A loop tyrosine, next to a glutamate, marks the site examined here on a bacterial PemK/MazF family toxin from a type II toxin-antitoxin system. The binder is a nanobody, numbered sequentially rather than by an antibody scheme. All structures and binding effects are a model's predictions, presumably sensible but unmeasured.

Target sequence: MKRGEIYWYTFKAPDKRRPILVLTRNTIIPYLNTVTIAPITTRIRDIPSEVLLTTEDGMYETCVINFDNIQTVSQTKIGKIITRLSPERLDDIRKAISFALELDNNLW

Starting nanobody: QVQLVESGGGLVQPGGSLRLSCAASGFLFSKFEMNWVRQPPGKGLEWVSGIDPDGSTTTYADSVEGRFTIIRDNDKKMVYLQMTSLKTEDTAVYYCARERFIEDDDDEGPWVVEGQGTQVTVSS

Modelled complex:
Amino acid sequence: MKRGEIYWYTFKAPDKRRPILVLTRNTIIPYLNTVTIAPITTRIRDIPSEVLLTTEDGMYETCVINFDNIQTVSQTKIGKIITRLSPERLDDIRKAISFALELDNNLW
Amino acid sequence: QVQLVESGGGLVQPGGSLRLSCAASGFLFSKFEMNWVRQPPGKGLEWVSGIDPDGSTTTYADSVEGRFTIIRDNDKKMVYLQMTSLKTEDTAVYYCARERFIEDDDDEGPWVVEGQGTQVTVSS
């Protein structure tokens, strides 16, 4: 499991699952029981805290990463890999996270 | 954009045969279980047949087993339903149904029915 990979995640047992993007830095993942993720949904709101994914990213259909709903979840609920985002997508992700958390605003 | 387009329905006599087709686009077809469902006159949807993403496993409702064959072609993004020994009880609108990709809290059931369907009428 690595940051920038997209996995199936079981959110309502036994059969409710959604794709999630792994956000936790690679160096700590092996030492944690949990991982920080952003969920993926087909409900597109077209807002700056979302990143659009397509079949070109390796998703099964058009969907979005929702950075307004960043979560920490058990690694035991993470299933099979779906895809790995290309390095070119990392800037889009950084911008959406920064918008969602107001990190570009010096008011912290 | 997910699209499913059904065709091949028609009027046929009991004991006759039809082959239904479903053309799919806008998603990674080979990643999804595909199904046929039908809606008889004045009734709700009922499941007819299913096929695994790679075509390795097919399943059938008891009422159609031995008479219907589900086939997929992943290169052409097509699903077929070969129907034989048709009965008047098989009269329905037939829909191609896709396995749902993401199960959100607001979603209902395991299938996505996107197309208009194709009418099959079995009458003497």

Initially, Leu28, Lys31 and Phe32 in the binder's first antigen-binding loop, CDR1, rest against target Tyr60. Binder Arg98, at the base of CDR3, pairs with target Glu61, and CDR3 residues 101 to 106 supply further contacts. Each binder mutant is compared with its parent, the best design so far.

Does changing aspartate 104 to glutamate diminish predicted binding? No, it enhances it, and this mutant becomes the parent. The longer acid keeps its bonds to target Arg18 and Thr41 and trades a salt bridge with Arg43 for packing on Thr41 and a hydrogen bond to the Thr42 backbone. That reach may help, as may a new salt bridge from binder Glu103 to target Lys16.

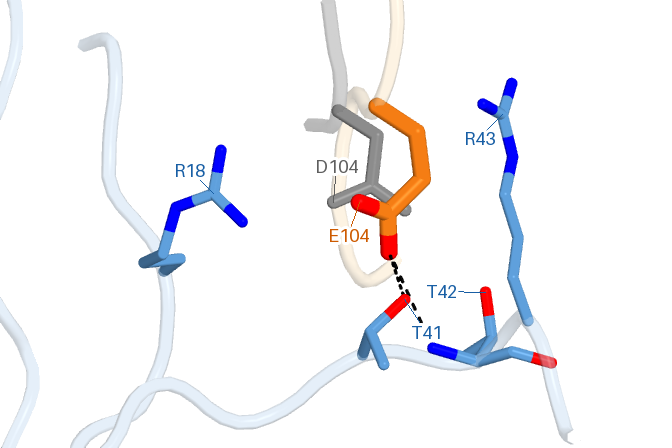
Aspartate 104 (gray) to glutamate (orange), with target Arg18, Thr41, Thr42 and Arg43 in blue. These views use one predicted model apiece and draw its polar contacts as dashes; the text counts only contacts that most of the models share.

A mutant combining leucine 28 to phenylalanine, phenylalanine 32 to leucine and phenylalanine 101 to serine is predicted to match the parent: true or false? False; predicted binding is far worse, with no reliable pose. All three original residues touch target Tyr60, and binder Phe101 also meets target Trp8, Pro19, Met59 and Glu61. Lost nonpolar packing is plausible, though no single substitution can be blamed.

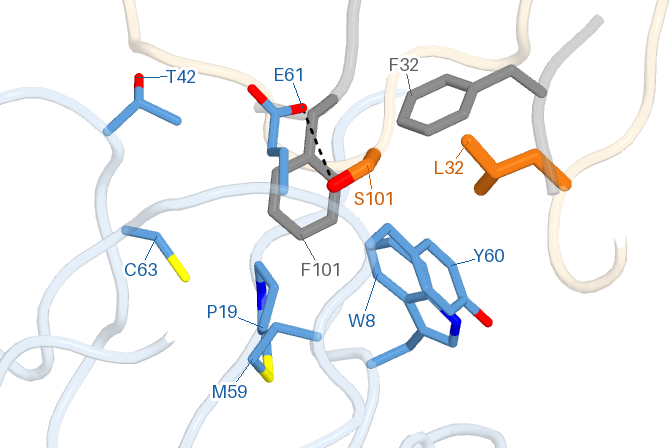
Phenylalanine 101 to serine and phenylalanine 32 to leucine, with target Trp8, Pro19 and Tyr60.

Following isoleucine 102 to alanine and glutamate 103 to isoleucine, how does predicted binding compare? It is comparable, and the parent stays. Alanine gives up packing around target Pro19 and Ile40, while isoleucine lies against target Phe11 and Lys16 and forms a backbone hydrogen bond with Arg17. Salt bridges also rearrange, and gains may offset losses.

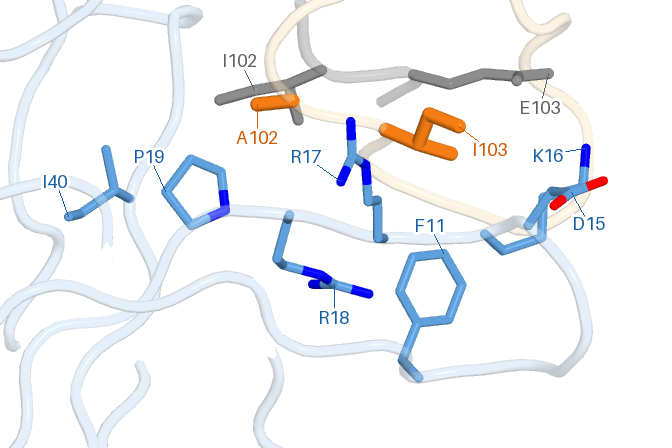
Isoleucine 102 to alanine and glutamate 103 to isoleucine, with target Phe11, Lys16 and Pro19.

Is modelled binding diminished by phenylalanine 101 to proline with glutamate 104 to aspartate? Yes, greatly, and no dependable complex emerges. The starting design docks with Asp104, so suspicion falls on proline, which removes the aromatic ring and constrains the backbone.

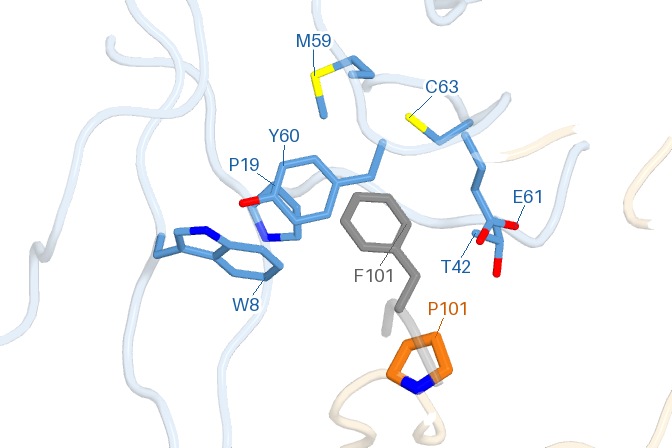
Phenylalanine 101 to proline, overlaid on the parent's pose, with target Trp8 and Tyr60.

Is it true that aspartate 106 to glutamate leaves predicted binding about equal? It is, and the parent stays. Either acid only grazes target Lys12, so the extra length apparently adds little here.

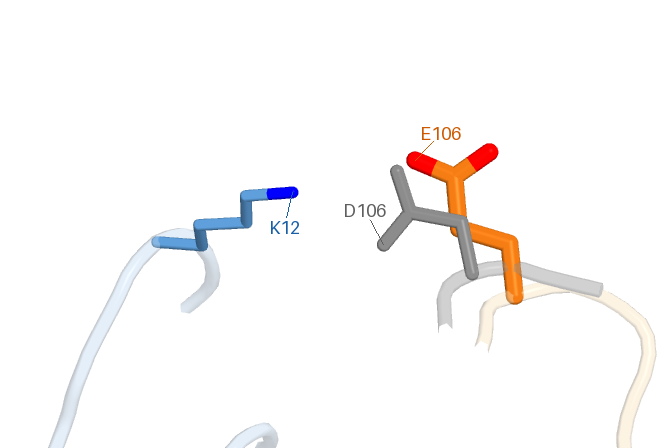
Aspartate 106 to glutamate, with target Lys12.

After arginine 98 to asparagine, how does the mutant compare? It is predicted to bind far worse and cannot be placed reliably. Short, neutral asparagine cannot replace the salt bridge to target Glu61, suggesting that this pair anchors the interface.

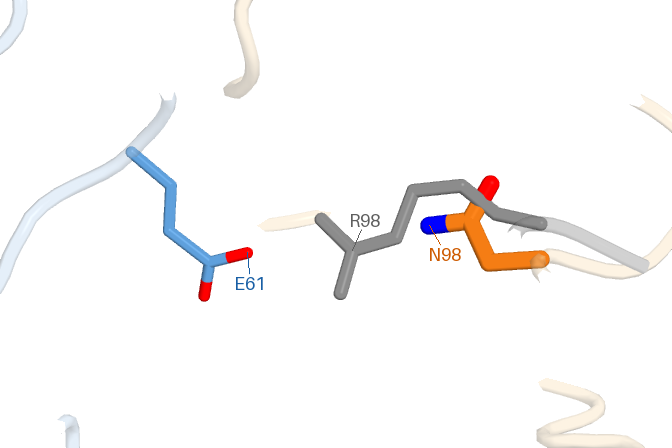
Arginine 98 to asparagine, overlaid on the parent's pose, with target Glu61.

Do glycine 26 to asparagine, lysine 31 to valine and arginine 98 to histidine diminish predicted binding? Yes, sharply, leaving the pose uncertain. Losing the arginine's bridge to target Glu61 could suffice, though replacing the lysine against target Tyr60 or the flexible glycine may contribute.

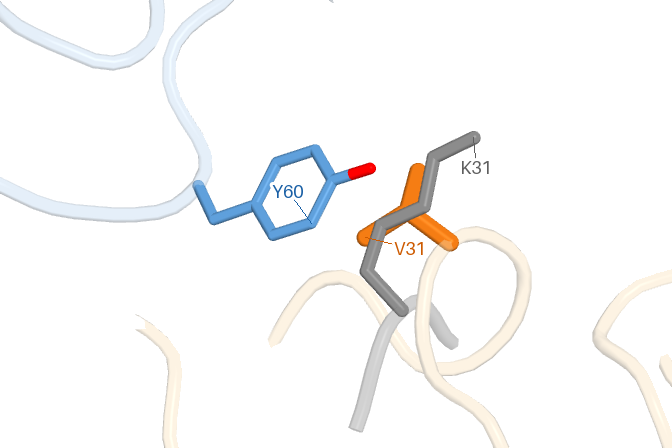
Lysine 31 to valine, with target Tyr60.

With phenylalanine 27 to leucine, glutamate 103 to aspartate and aspartate 105 to tyrosine, computed binding is about unchanged: true or false? True, and the parent stays. Position 27 remains peripheral, while the new aspartate loses the salt bridge to target Lys16 but hydrogen-bonds to Arg17 and Arg18. Tyrosine replaces a salt bridge to target Arg43 with packing and a hydrogen bond. These exchanges seem to balance.

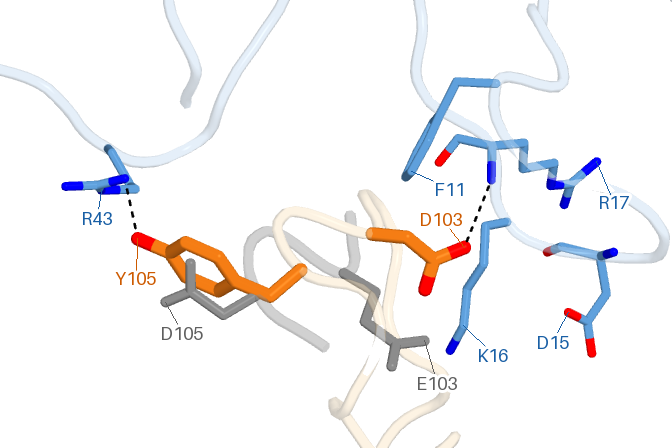
Glutamate 103 to aspartate and aspartate 105 to tyrosine, with target Lys16, Arg17 and Arg43.

Following glutamate 104 to aspartate and aspartate 105 to phenylalanine, how does predicted binding compare? It is far worse, without a trustworthy pose. Phenylalanine offers target Arg43 neither aspartate's charge nor tyrosine's hydroxyl, which may compound the cost of shortening the neighbouring acid.

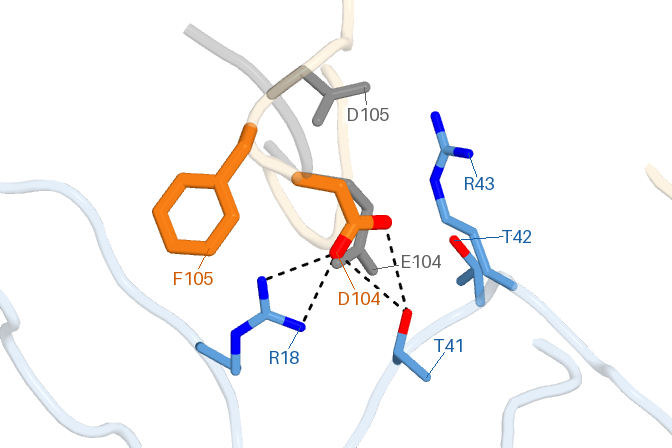
Glutamate 104 to aspartate and aspartate 105 to phenylalanine, with target Arg18 and Arg43.

Is expected binding diminished by phenylalanine 27 to aspartate with glutamate 103 to glutamine? Yes, it is. Neutral glutamine loses the salt bridge to target Lys16, aspartate finds no steady partner, and binder Leu28 loses its backbone hydrogen bond with target Tyr60. Either substitution could be responsible.

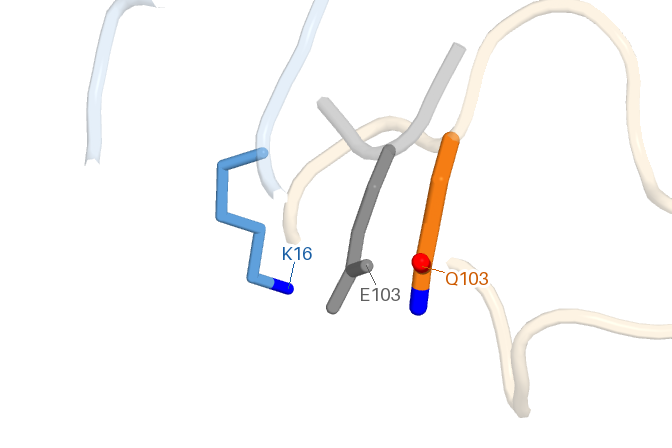
Glutamate 103 to glutamine, with target Lys16.

Is it true that phenylalanine 101 to leucine, isoleucine 102 to tryptophan and glutamate 104 to aspartate leave predicted binding about equal? No; it is far worse, and the docking is unresolved. Tryptophan may be too bulky for isoleucine's place beside target Arg18, Pro19, Ile40 and Thr41, but its effect is not isolated.

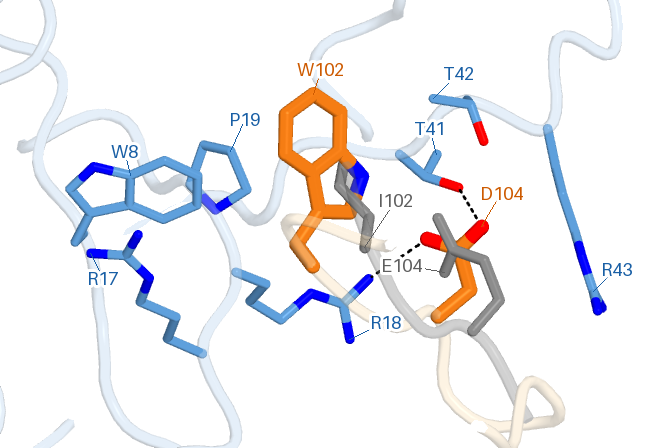
Isoleucine 102 to tryptophan and glutamate 104 to aspartate, with target Arg18, Pro19 and Thr41.

How does the binder compare after leucine 28 to glycine, arginine 98 to phenylalanine, phenylalanine 101 to histidine and aspartate 105 to phenylalanine? It is predicted to bind far worse, with no convincing placement. The side chains that pair with target Glu61 and Arg43 disappear, along with two that rest on Tyr60, so several losses probably combine.

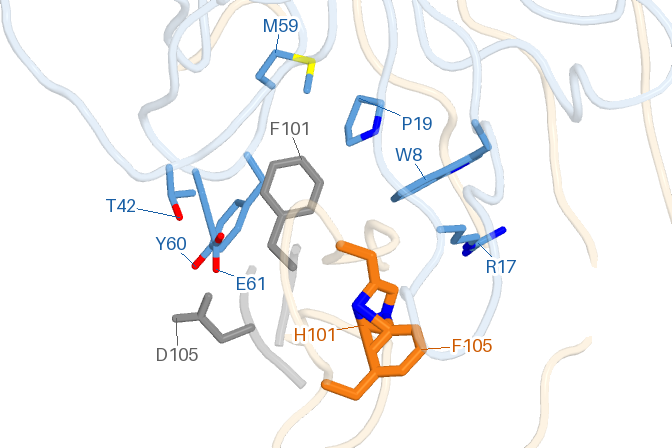
Phenylalanine 101 to histidine and aspartate 105 to phenylalanine, with target Trp8, Arg17 and Tyr60.

Do isoleucine 102 to alanine, glutamate 103 to isoleucine and aspartate 106 to glutamate together diminish predicted binding? No, they enhance it, and all three carry forward. Isoleucine again meets target Phe11, Lys16 and the Arg17 backbone, while binder Glu106 now forms a salt bridge with target Lys12. The first two substitutions were neutral as a pair, as was the third alone, so the pair may position the loop for the longer acid to reach.

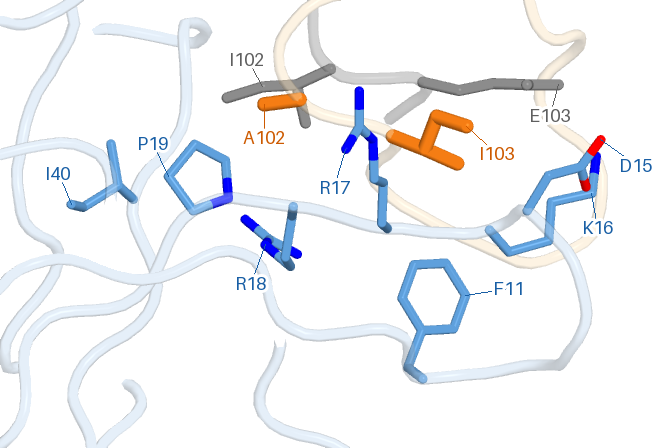
Isoleucine 102 to alanine and glutamate 103 to isoleucine, with target Phe11, Lys16 and Arg17.

A mutant with phenylalanine 101 to lysine, isoleucine 103 to lysine and glutamate 104 to aspartate is expected to match this parent: true or false? False; predicted binding is far worse, and no pose is reliable. One lysine would face the largely nonpolar patch at target Trp8 and the other target Lys16 and Arg17, both probably poor settings for positive charge.

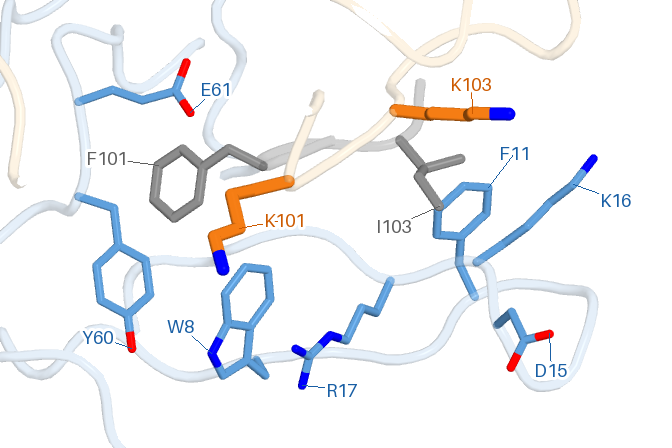
Phenylalanine 101 to lysine and isoleucine 103 to lysine, with target Trp8, Lys16 and Arg17.

Following phenylalanine 101 to leucine and valine 112 to glutamate, how does modelled binding compare? It is better, making this the parent. Leucine keeps most of the ring's partners, exchanging target Met59 for Thr42 and Cys63, so aromaticity seems dispensable. Binder position 112, late in CDR3, makes no lasting contact before or after, but the credit cannot be divided.

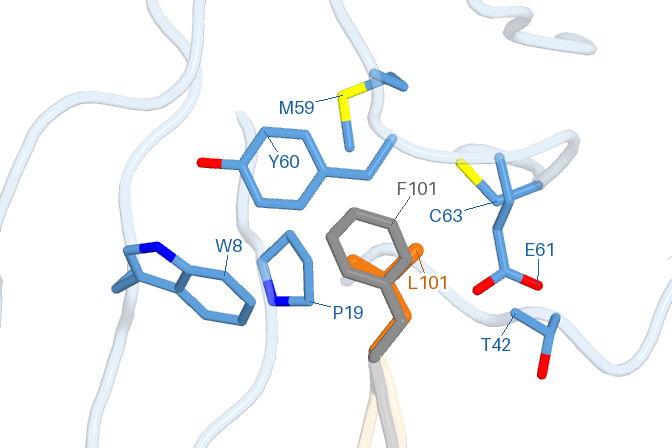
Phenylalanine 101 to leucine, with target Trp8, Thr42, Met59 and Cys63.

Is predicted binding diminished by leucine 101 to serine with isoleucine 103 to valine? Yes, severely, with no settled pose. Valine is a modest trim beside target Phe11, so the likelier cause is small, polar serine failing to cover target Trp8 and Pro19.

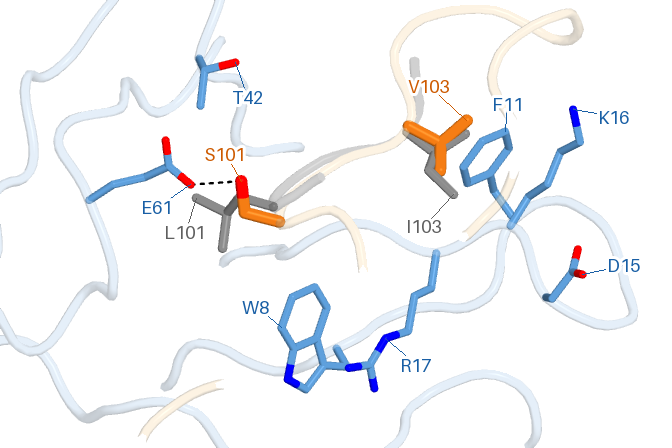
Leucine 101 to serine and isoleucine 103 to valine, with target Trp8 and Phe11.

Is it true that glutamate 104 to aspartate alone leaves predicted binding about equal? No, it is worse. Aspartate adds a salt bridge to target Arg43, but binder Leu28 and Ile103 lose their backbone hydrogen bonds to target Tyr60 and Arg17, respectively. The shorter acid may shift how the binder sits.

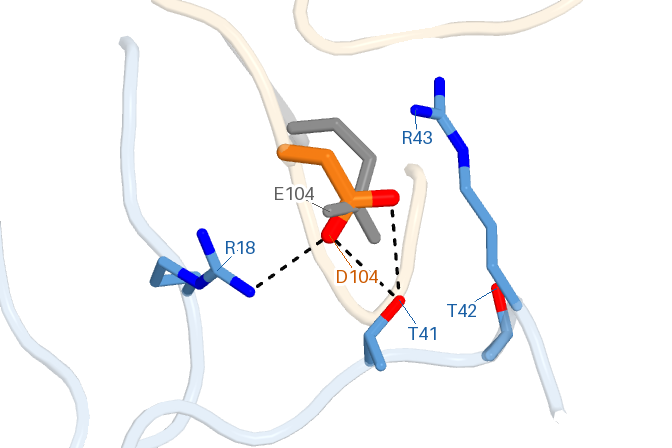
Glutamate 104 to aspartate, with target Arg18, Thr41 and Arg43.

After threonine 58 to glutamine, leucine 101 to phenylalanine, glutamate 104 to aspartate and glycine 109 to aspartate, how does predicted binding compare? It is better, and all four are kept. The ring regains target Met59, binder Asp104 bridges target Arg18 and Arg43, and binder Ala102 and Pro110 settle against target Thr41 and Asp15, respectively. Binder Gln58, by CDR2, makes no steady contact, and Asp109 only brushes target Lys16. The contacts do not reveal which substitution offsets the earlier cost of Asp104.

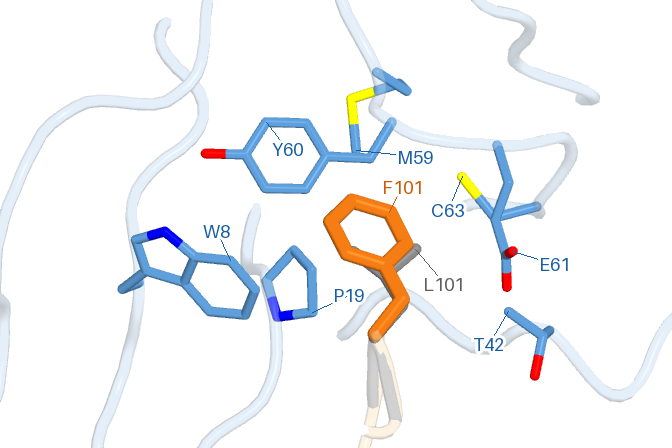
Leucine 101 to phenylalanine, with target Trp8, Pro19, Met59 and Tyr60.

This mutant is the best overall, with a confidently modelled interface and far better predicted binding than the starting design.

Its sequence: QVQLVESGGGLVQPGGSLRLSCAASGFLFSKFEMNWVRQPPGKGLEWVSGIDPDGSTQTYADSVEGRFTIIRDNDKKMVYLQMTSLKTEDTAVYYCARERFAIDDEDEDPWEVEGQGTQVTVSS

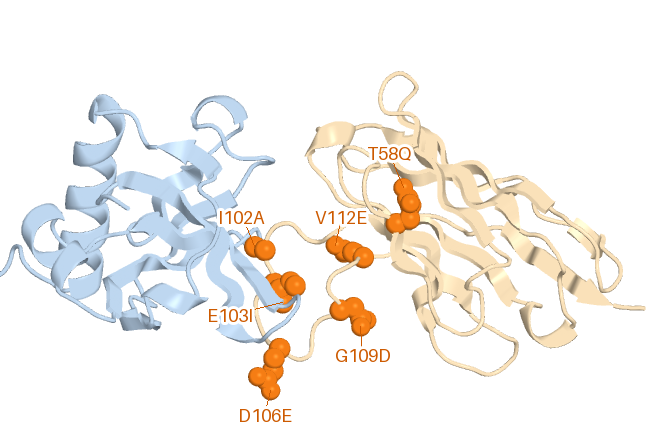
The final complex, with the target pale blue, the binder pale orange and side chains that differ from the start as orange spheres.

The predictions favor a binder with arginine at 98 to pair with target Glu61, and phenylalanine or leucine at 101 to cover target Trp8, Pro19 and Tyr60. Binder Leu28, Lys31 and Phe32 flank that tyrosine, although none is tested alone.

Toward the target's basic residues, they favor an acid at binder position 104 facing target Arg18 and Arg43. Glutamate wins both direct comparisons, yet aspartate serves in the best combination. Binder Ala102, Ile103 and Glu106 help as a set, reaching target Phe11, Lys12 and the Arg17 backbone, while binder position 105 seems to need a side chain that can hydrogen-bond.

The predictions discourage replacing binder Arg98. On evidence from combined substitutions only, they also discourage polar residues or proline at 101, tryptophan at 102, lysine at 103 and phenylalanine at 105.